Q: The target is a MafI family immunity protein from Bradyrhizobium, with the sequence: MAIDRAVLWRQLKEGLTHLLDSMAPQLAAEDRKLVMEFIDNREFGLALEWLHSVIAEKNLRPSASEASEIQRLAALMHIELP

The starting binder is a nanobody, numbered sequentially along its chain: QVQLVESGGGLVQAGGSLRLSCAASGRTSSIVLTGWFRQAPGKEREFVAAIRSDGGITYYADSVKGRFTISRDNAKNTVYLQMNSLKPEDTAVYYCAAYTYYYSGGTRRLFSYWGQGTQVTVSS

This is the structural model for those sequences.
Amino acid sequence: MAIDRAVLWRQLKEGLTHLLDSMAPQLAAEDRKLVMEFIDNREFGLALEWLHSVIAEKNLRPSASEASEIQRLAALMHIELP
Amino acid sequence: QVQLVESGGGLVQAGGSLRLSCAASGRTSSIVLTGWFRQAPGKEREFVAAIRSDGGITYYADSVKGRFTISRDNAKNTVYLQMNSLKPEDTAVYYCAAYTYYYSGGTRRLFSYWGQGTQVTVSS
């Protein structure tokens, strides 16, 4: 069964938004806002890449479920996260 | 690969204006986003503004929205930050960053390149 682009984009938007909300207690307000703006502009790859860079730079501690979701979303988008 | 040189920093009175420049060289066609960050002594580096290369979509931190304007001159490979209505809390070293995509093995990776920083000091 083929997934059309609109369904994929909805899945990415929902996944990224849920991930961002889950991590919000660890994020500075401006970082959360910028990632959300990327999501709203359908820049889903950049949203994930930016979030990941903030996690690394600020030594944040995602939960196991958050870390798993990051890798799942990266795989869906064919993104390598260092 | 990408080199960035910031300029335009200096000392200015509160309420004044400055324009920062970020000149890019090297593999500039690979840049997808250019942004400004700032860091005051003893504080974490914070996002200020960014501009997309391909659509000119702009992003601003709430603390600068309405006062700062990011723009680009594609012919000069230069991104500008016009800073108006400056406040003492805007005092910081301002850094330019450029973000590029690298594609390999069917995946992509985001890289960042950073300038040296330019000091902005706003006196009251």

A: All structures here are modelled, and every effect on binding is predicted from them rather than measured.

Q: True or false: Y99L+L110N would outperform the starting binder.

A: False, it is predicted to underperform by far. In the binder's CDR3, L99 still meets the target's W50, but N110 keeps only E49 of the leucine's two target partners, losing L46. A polar amide probably suits that hydrophobic neighbour poorly, though either substitution could be responsible. The salt bridge from binder E44 to target K58 also disappears.

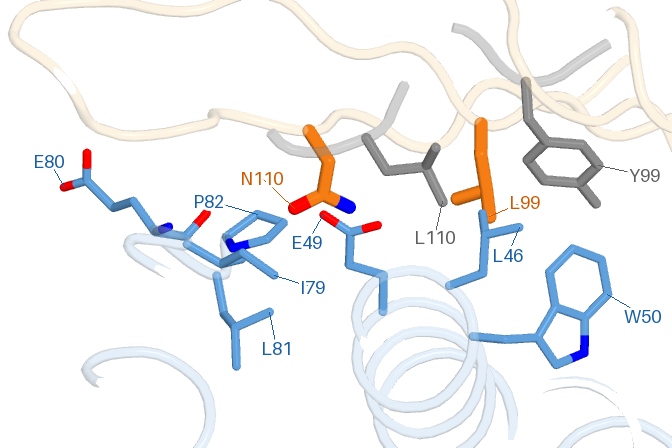
Y99L+L110N near target L46, E49 and W50, with old side chains gray, new ones orange and target residues blue. Only one of the repeated predictions is pictured each time, with dashes for its possible hydrogen bonds; only those that persist from model to model count as bonds in the text.

Q: Would Y99I+R108D make the binder better?

A: Probably not; it looks far worse, and the model cannot place it reliably. Binder R108 forms a salt bridge with target E49, rests against I79 and makes backbone hydrogen bonds with H78 and E80. Aspartate would bring a negative charge to this acidic patch, although replacing the ring against target W50 may hurt too.

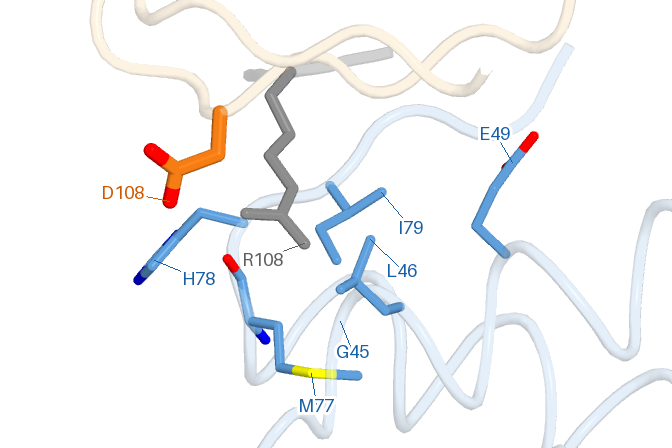
R108D beside target L46, E49, H78 and I79.

Q: Relative to the running best, is R109N a tighter or a looser binder?

A: Looser, by prediction. R109 in CDR3 lies along the target's E80 and P82 and forms a salt bridge with E80. The shorter, neutral asparagine only grazes them and E49, suggesting that reach and charge matter here. A new salt bridge from binder K65 to target E37 does not make up the loss.

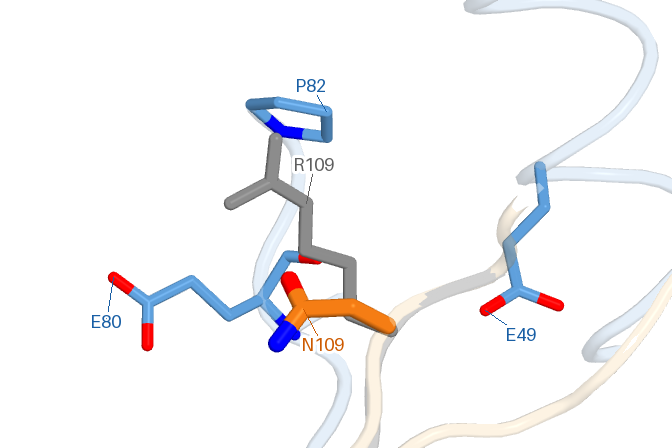
R109N with target E49, E80 and P82.

Q: Say whether Y59T+R108Y raises binding.

A: It doesn't; predicted binding falls sharply, and no dependable complex emerges. Y59 in CDR2 covers the target's helical residues L34, E37 and F38, a span threonine is probably too small for. Tyrosine at 108 also gives up the charge that pairs with target E49. The two effects cannot be separated.

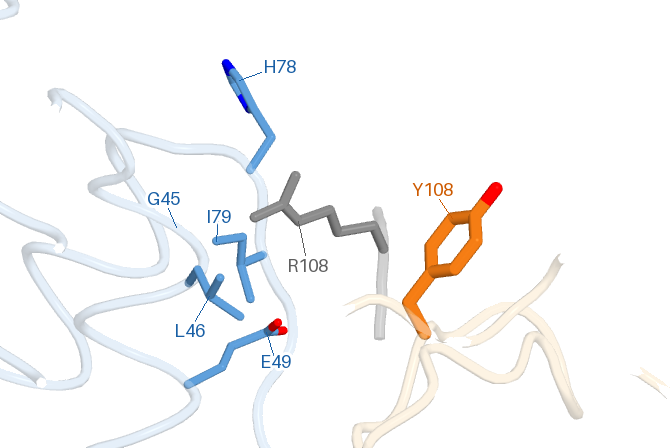
R108Y near target L46, E49, H78 and I79.

Q: Is binding better after D54G+G106R, or not?

A: Better, yes, in the prediction, and this becomes the running best. Position 54 in CDR2 has no lasting target contact either way, and position 106 in CDR3 only brushes target H78 as glycine or arginine. Elsewhere, binder R52 gains contact with target L46, and binder E46 replaces D62 as the acid close to target E30. The added positive charge may suit this acidic site, but neither substitution can be credited alone.

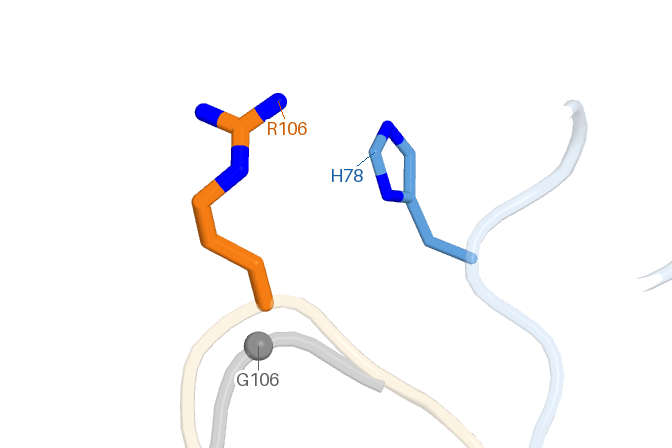
G106R next to target H78.

Q: Categorise R52W+Y101Q: affinity-enhancing, affinity-reducing or affinity-neutral.

A: Strongly affinity-reducing, as computed, with the binder's position left uncertain. R52 in CDR2 forms a salt bridge with target E43 and leans on L46, while Y101 in CDR3 hydrogen-bonds to target E49. Tryptophan cannot supply the charge, and glutamine may not reach as far as the tyrosine hydroxyl.

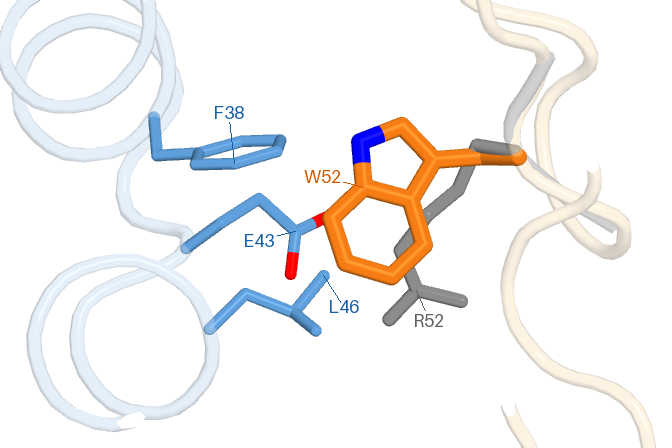
R52W near target F38, E43 and L46, with the variant laid onto the earlier design's pose.

Q: True or false: Y99F would outperform the running best.

A: False, the two are predicted to roughly tie, so the running best stays. Phenylalanine sits against target W50 just as tyrosine does, which suggests the hydroxyl contributes little.

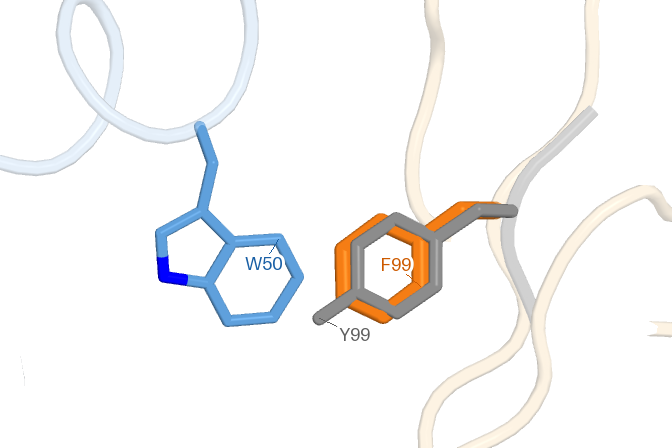
Y99F against target W50.

Q: Would Y99W+Y101G make the binder better?

A: Probably not; it looks much worse and has no trustworthy bound arrangement. Glycine removes the side chain that hydrogen-bonds to target E49 and may loosen CDR3. Tryptophan stays aromatic but could be too bulky beside target W50.

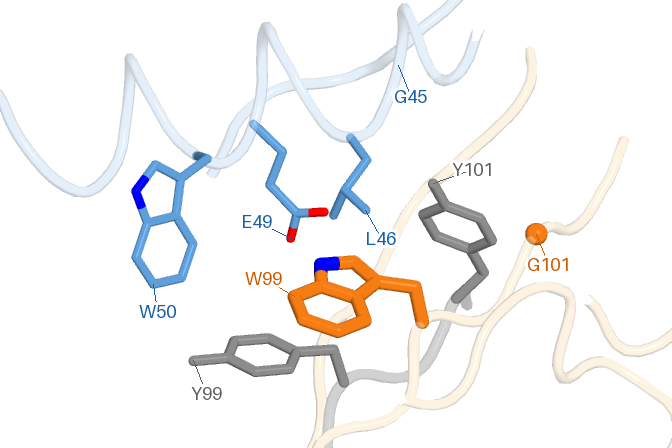
Y99W+Y101G with target G45, L46, E49 and W50.

Q: Relative to the running best, is L33T+R52I a tighter or a looser binder?

A: Much looser, the prediction says. L33 in CDR1 rests against target W50, whereas threonine merely skims L46. Isoleucine at 52 loses the salt bridge to target E43 and makes only faint contact with F38, E43 and L46. Both shorter side chains seem to leave this surface poorly covered.

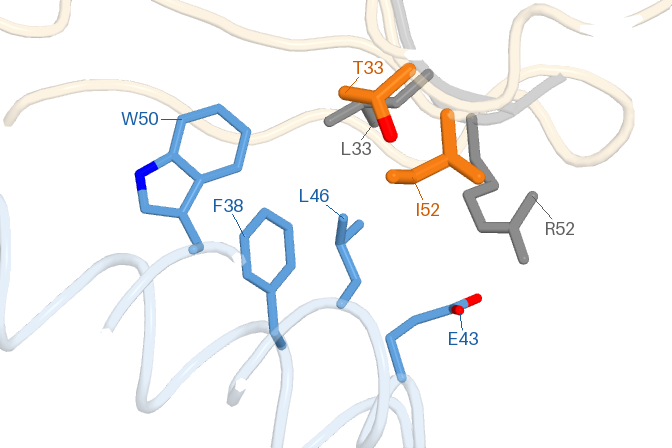
L33T+R52I among target F38, E43, L46 and W50.

Q: Say whether R52Q+Y99M raises binding.

A: It doesn't; it lowers modelled binding greatly, and the docking is unreliable. Glutamine is polar but cannot form arginine's salt bridge with target E43. Methionine is hydrophobic but offers target W50 no ring. Either loss could explain the drop.

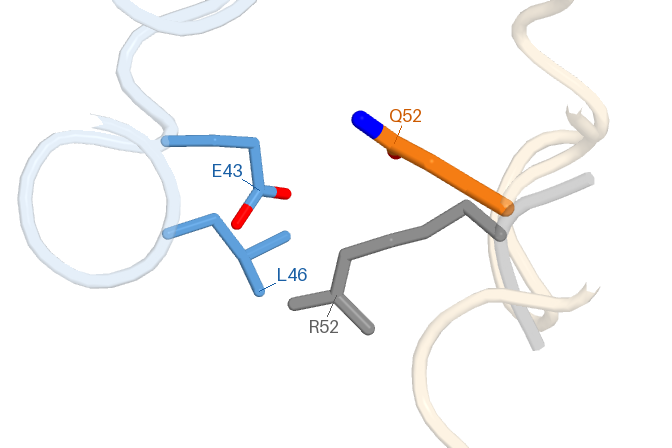
R52Q beside target E43 and L46.

Q: Is binding better after Y99F+L110F, or not?

A: Not. It's predicted to be far worse. Since Y99F alone is neutral, L110F is the likely cause. F110 still meets target L46 and E49, and binder Y101 gains packing with E49, but binder R52, T107 and R109 lose their contacts with target L46, H78 and P82, respectively. The larger ring may be pushing its neighbours out of place.

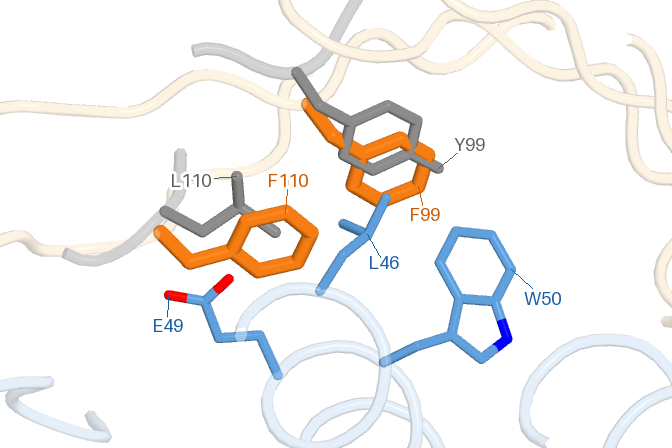
Y99F+L110F with target L46, E49 and W50.

Q: Categorise Y101S+R109Q: affinity-enhancing, affinity-reducing or affinity-neutral.

A: Affinity-reducing by a wide predicted margin, with no credible placement on the target. Serine has a hydroxyl but is probably too short to reach target E49, and glutamine lacks the charge that pairs with target E80. Two links to acidic residues are put at risk together.

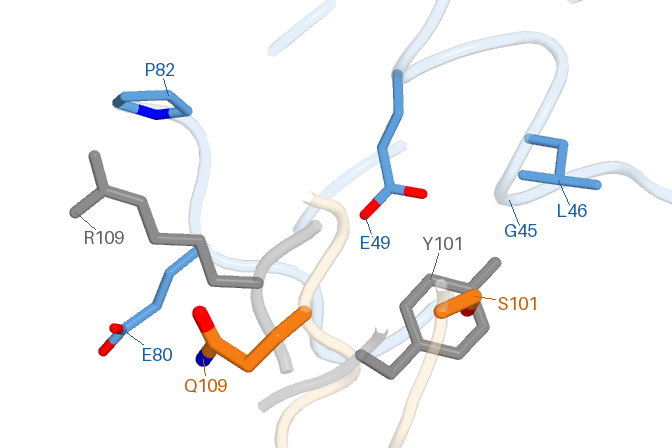
Y101S+R109Q near target E49, E80 and P82.

Q: True or false: Y99F+S112D would outperform the running best.

A: True, it is predicted to outperform it, and both substitutions carry forward. F99 keeps the contact with target W50, while position 112 in CDR3 stays clear of the target before and after. Binder E46 is no longer close to the like-charged target E30, and binder R52 loses target L46. Because Y99F alone ties, the gain points to S112D or the combination, though the contacts offer no clear reason.

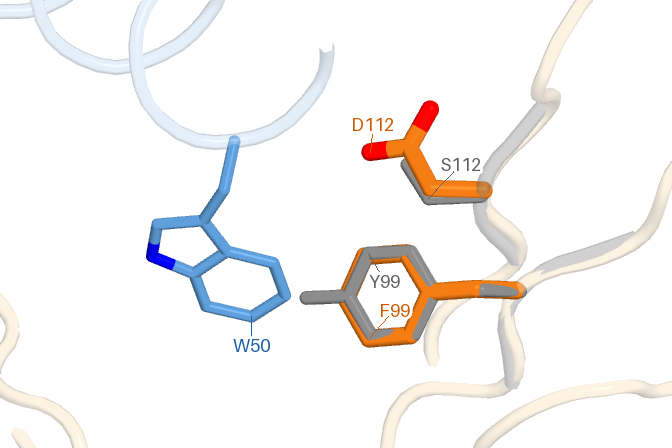
Y99F+S112D, with target W50 drawn.

Q: Would R108Y+L110N make the binder better?

A: Probably not; it looks far worse, and the model settles on no convincing complex. The design gives up both the arginine paired with target E49 and the leucine lying against target L46 and E49. Each substitution appears in an earlier design that scores poorly, but always with a partner, so their shares are unknown.

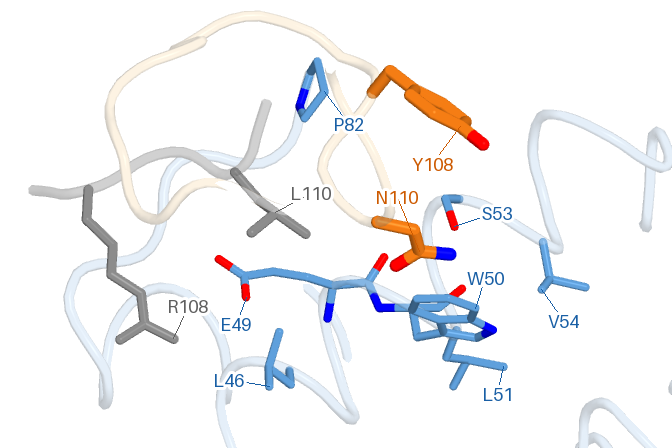
R108Y+L110N near target L46, E49, W50 and P82, with the variant laid onto the earlier design's pose.

Q: Relative to the running best, is F99S+R109K a tighter or a looser binder?

A: Far looser, as modelled, and its orientation is in doubt. Serine takes away the ring against target W50. Lysine keeps a positive charge for target E80, though it may not reproduce arginine's fit along E80 and P82. This pair cannot show whether lysine alone would be tolerated.

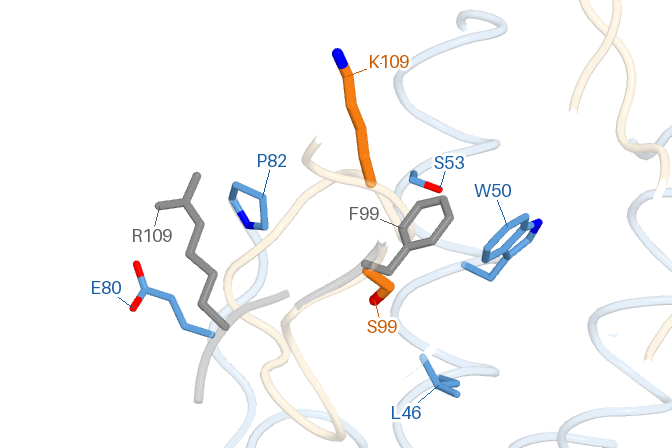
F99S+R109K near target W50, E80 and P82, with the variant laid onto the earlier design's pose.

Q: Say whether Y101R+T107I raises binding.

A: It doesn't; expected binding drops steeply, and the binder finds no secure position. Arginine replaces the tyrosine that hydrogen-bonds to target E49. Isoleucine puts a larger, nonpolar side chain where CDR3's T107 touches target H78. Either could upset the loop's fit.

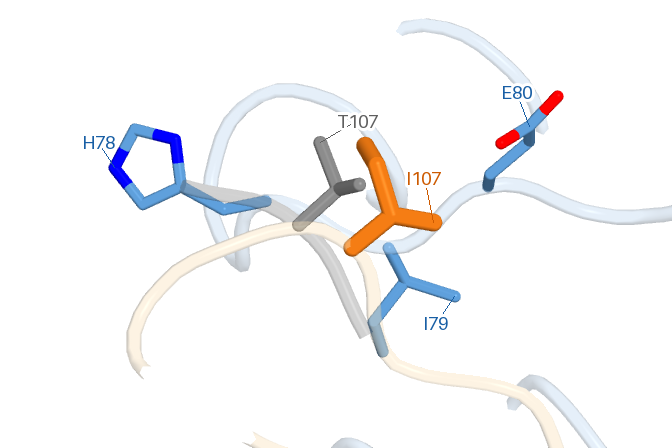
T107I beside target H78, I79 and E80.

Q: Is binding better after Y101R alone, or not?

A: Not. It's far worse in the prediction. Although arginine might seem a good partner for target E49, it holds no lasting contact, and the binder shifts. F99 moves from target W50 to L46, binder L110 and F111 take up W50, and the links to target K58 and H78 are lost. Tyrosine's shape thus seems to matter, and this substitution could account for the previous result without T107I.

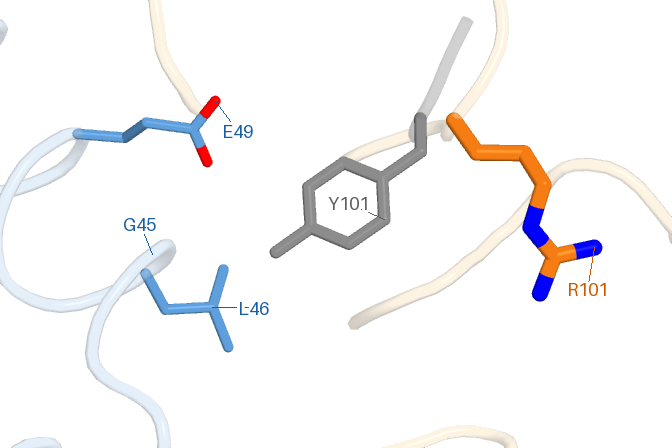
Y101R with target G45, L46 and E49.

Q: Categorise G55S: affinity-enhancing, affinity-reducing or affinity-neutral.

A: Affinity-enhancing, by prediction, and it joins the running best. Neither glycine nor serine at this CDR2 position stays in touch with the target, so contacts do not explain the gain. Serine might steady a loop that otherwise has consecutive glycines.

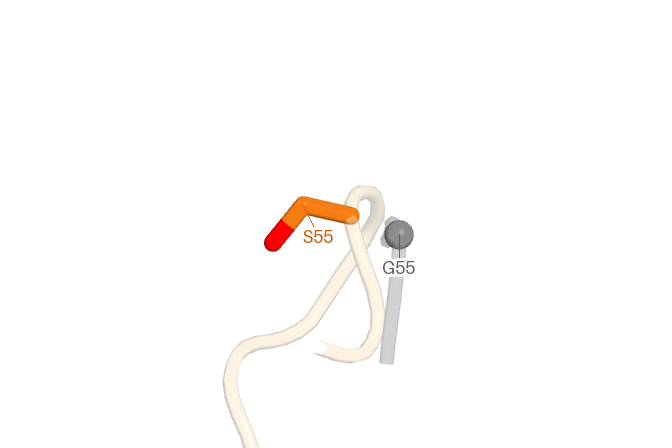
G55S, with no target residue close enough to be drawn.

Q: True or false: Y59T+T107Q would outperform the running best.

A: False, it is predicted to underperform badly, with no well-defined binding mode. Threonine again replaces the ring that spans target L34, E37 and F38, while glutamine lengthens the side chain against target H78. Both designs containing Y59T fare poorly, which casts suspicion on it without isolating it.

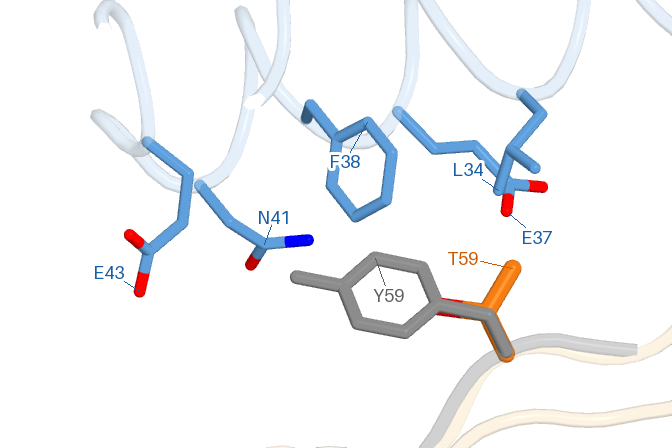
Y59T near target L34, E37 and F38, with the variant laid onto the earlier design's pose.

Q: Which design is best overall?

A: The one carrying D54G+G55S+Y99F+G106R+S112D, which is predicted to bind far better than the start and has a confidently modelled interface. Its sequence is: QVQLVESGGGLVQAGGSLRLSCAASGRTSSIVLTGWFRQAPGKEREFVAAIRSGSGITYYADSVKGRFTISRDNAKNTVYLQMNSLKPEDTAVYYCAAFTYYYSGRTRRLFDYWGQGTQVTVSS

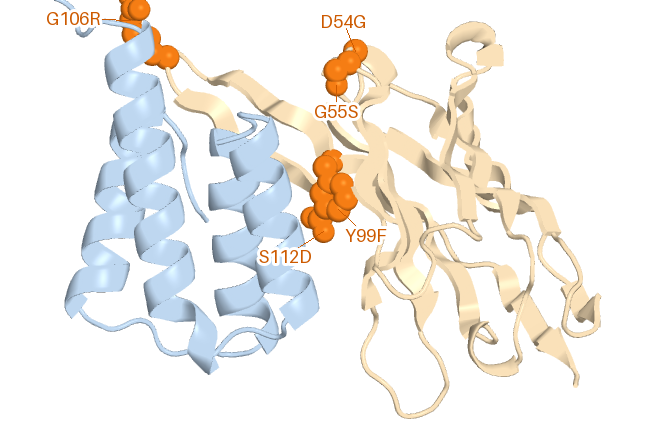
The whole final complex, with the target pale blue, the binder pale orange and side chains that differ from the start as orange spheres.

Q: What does this target want from a binder?

A: The predictions favor positive side chains aimed at its acidic residues: binder R52 at target E43, R108 at E49 and R109 at E80. R108 also ties its backbone to the target's loop at H78 and E80, while binder T107 touches H78. At 101 they favor tyrosine, hydrogen-bonded to target E49.

For the hydrophobic surface, they favor phenylalanine or tyrosine at 99 against target W50, leucine at 110 against L46, and tyrosine at 59 across L34, E37 and F38. In the final model, binder L33, F37 and F47 cover target F38, W50 and L34, respectively, and binder E44, D62 and K65 form salt bridges with target K58, K33 and E37.

The predictions argue against neutralising the interface arginines, shrinking the aromatic rings, putting arginine at 101 or enlarging 110 to phenylalanine. The evidence is firmest for positions 101, 109 and 110, since the other warnings rest on paired substitutions. The predicted gains come from keeping the central contacts and varying loop positions that touch the target little or not at all.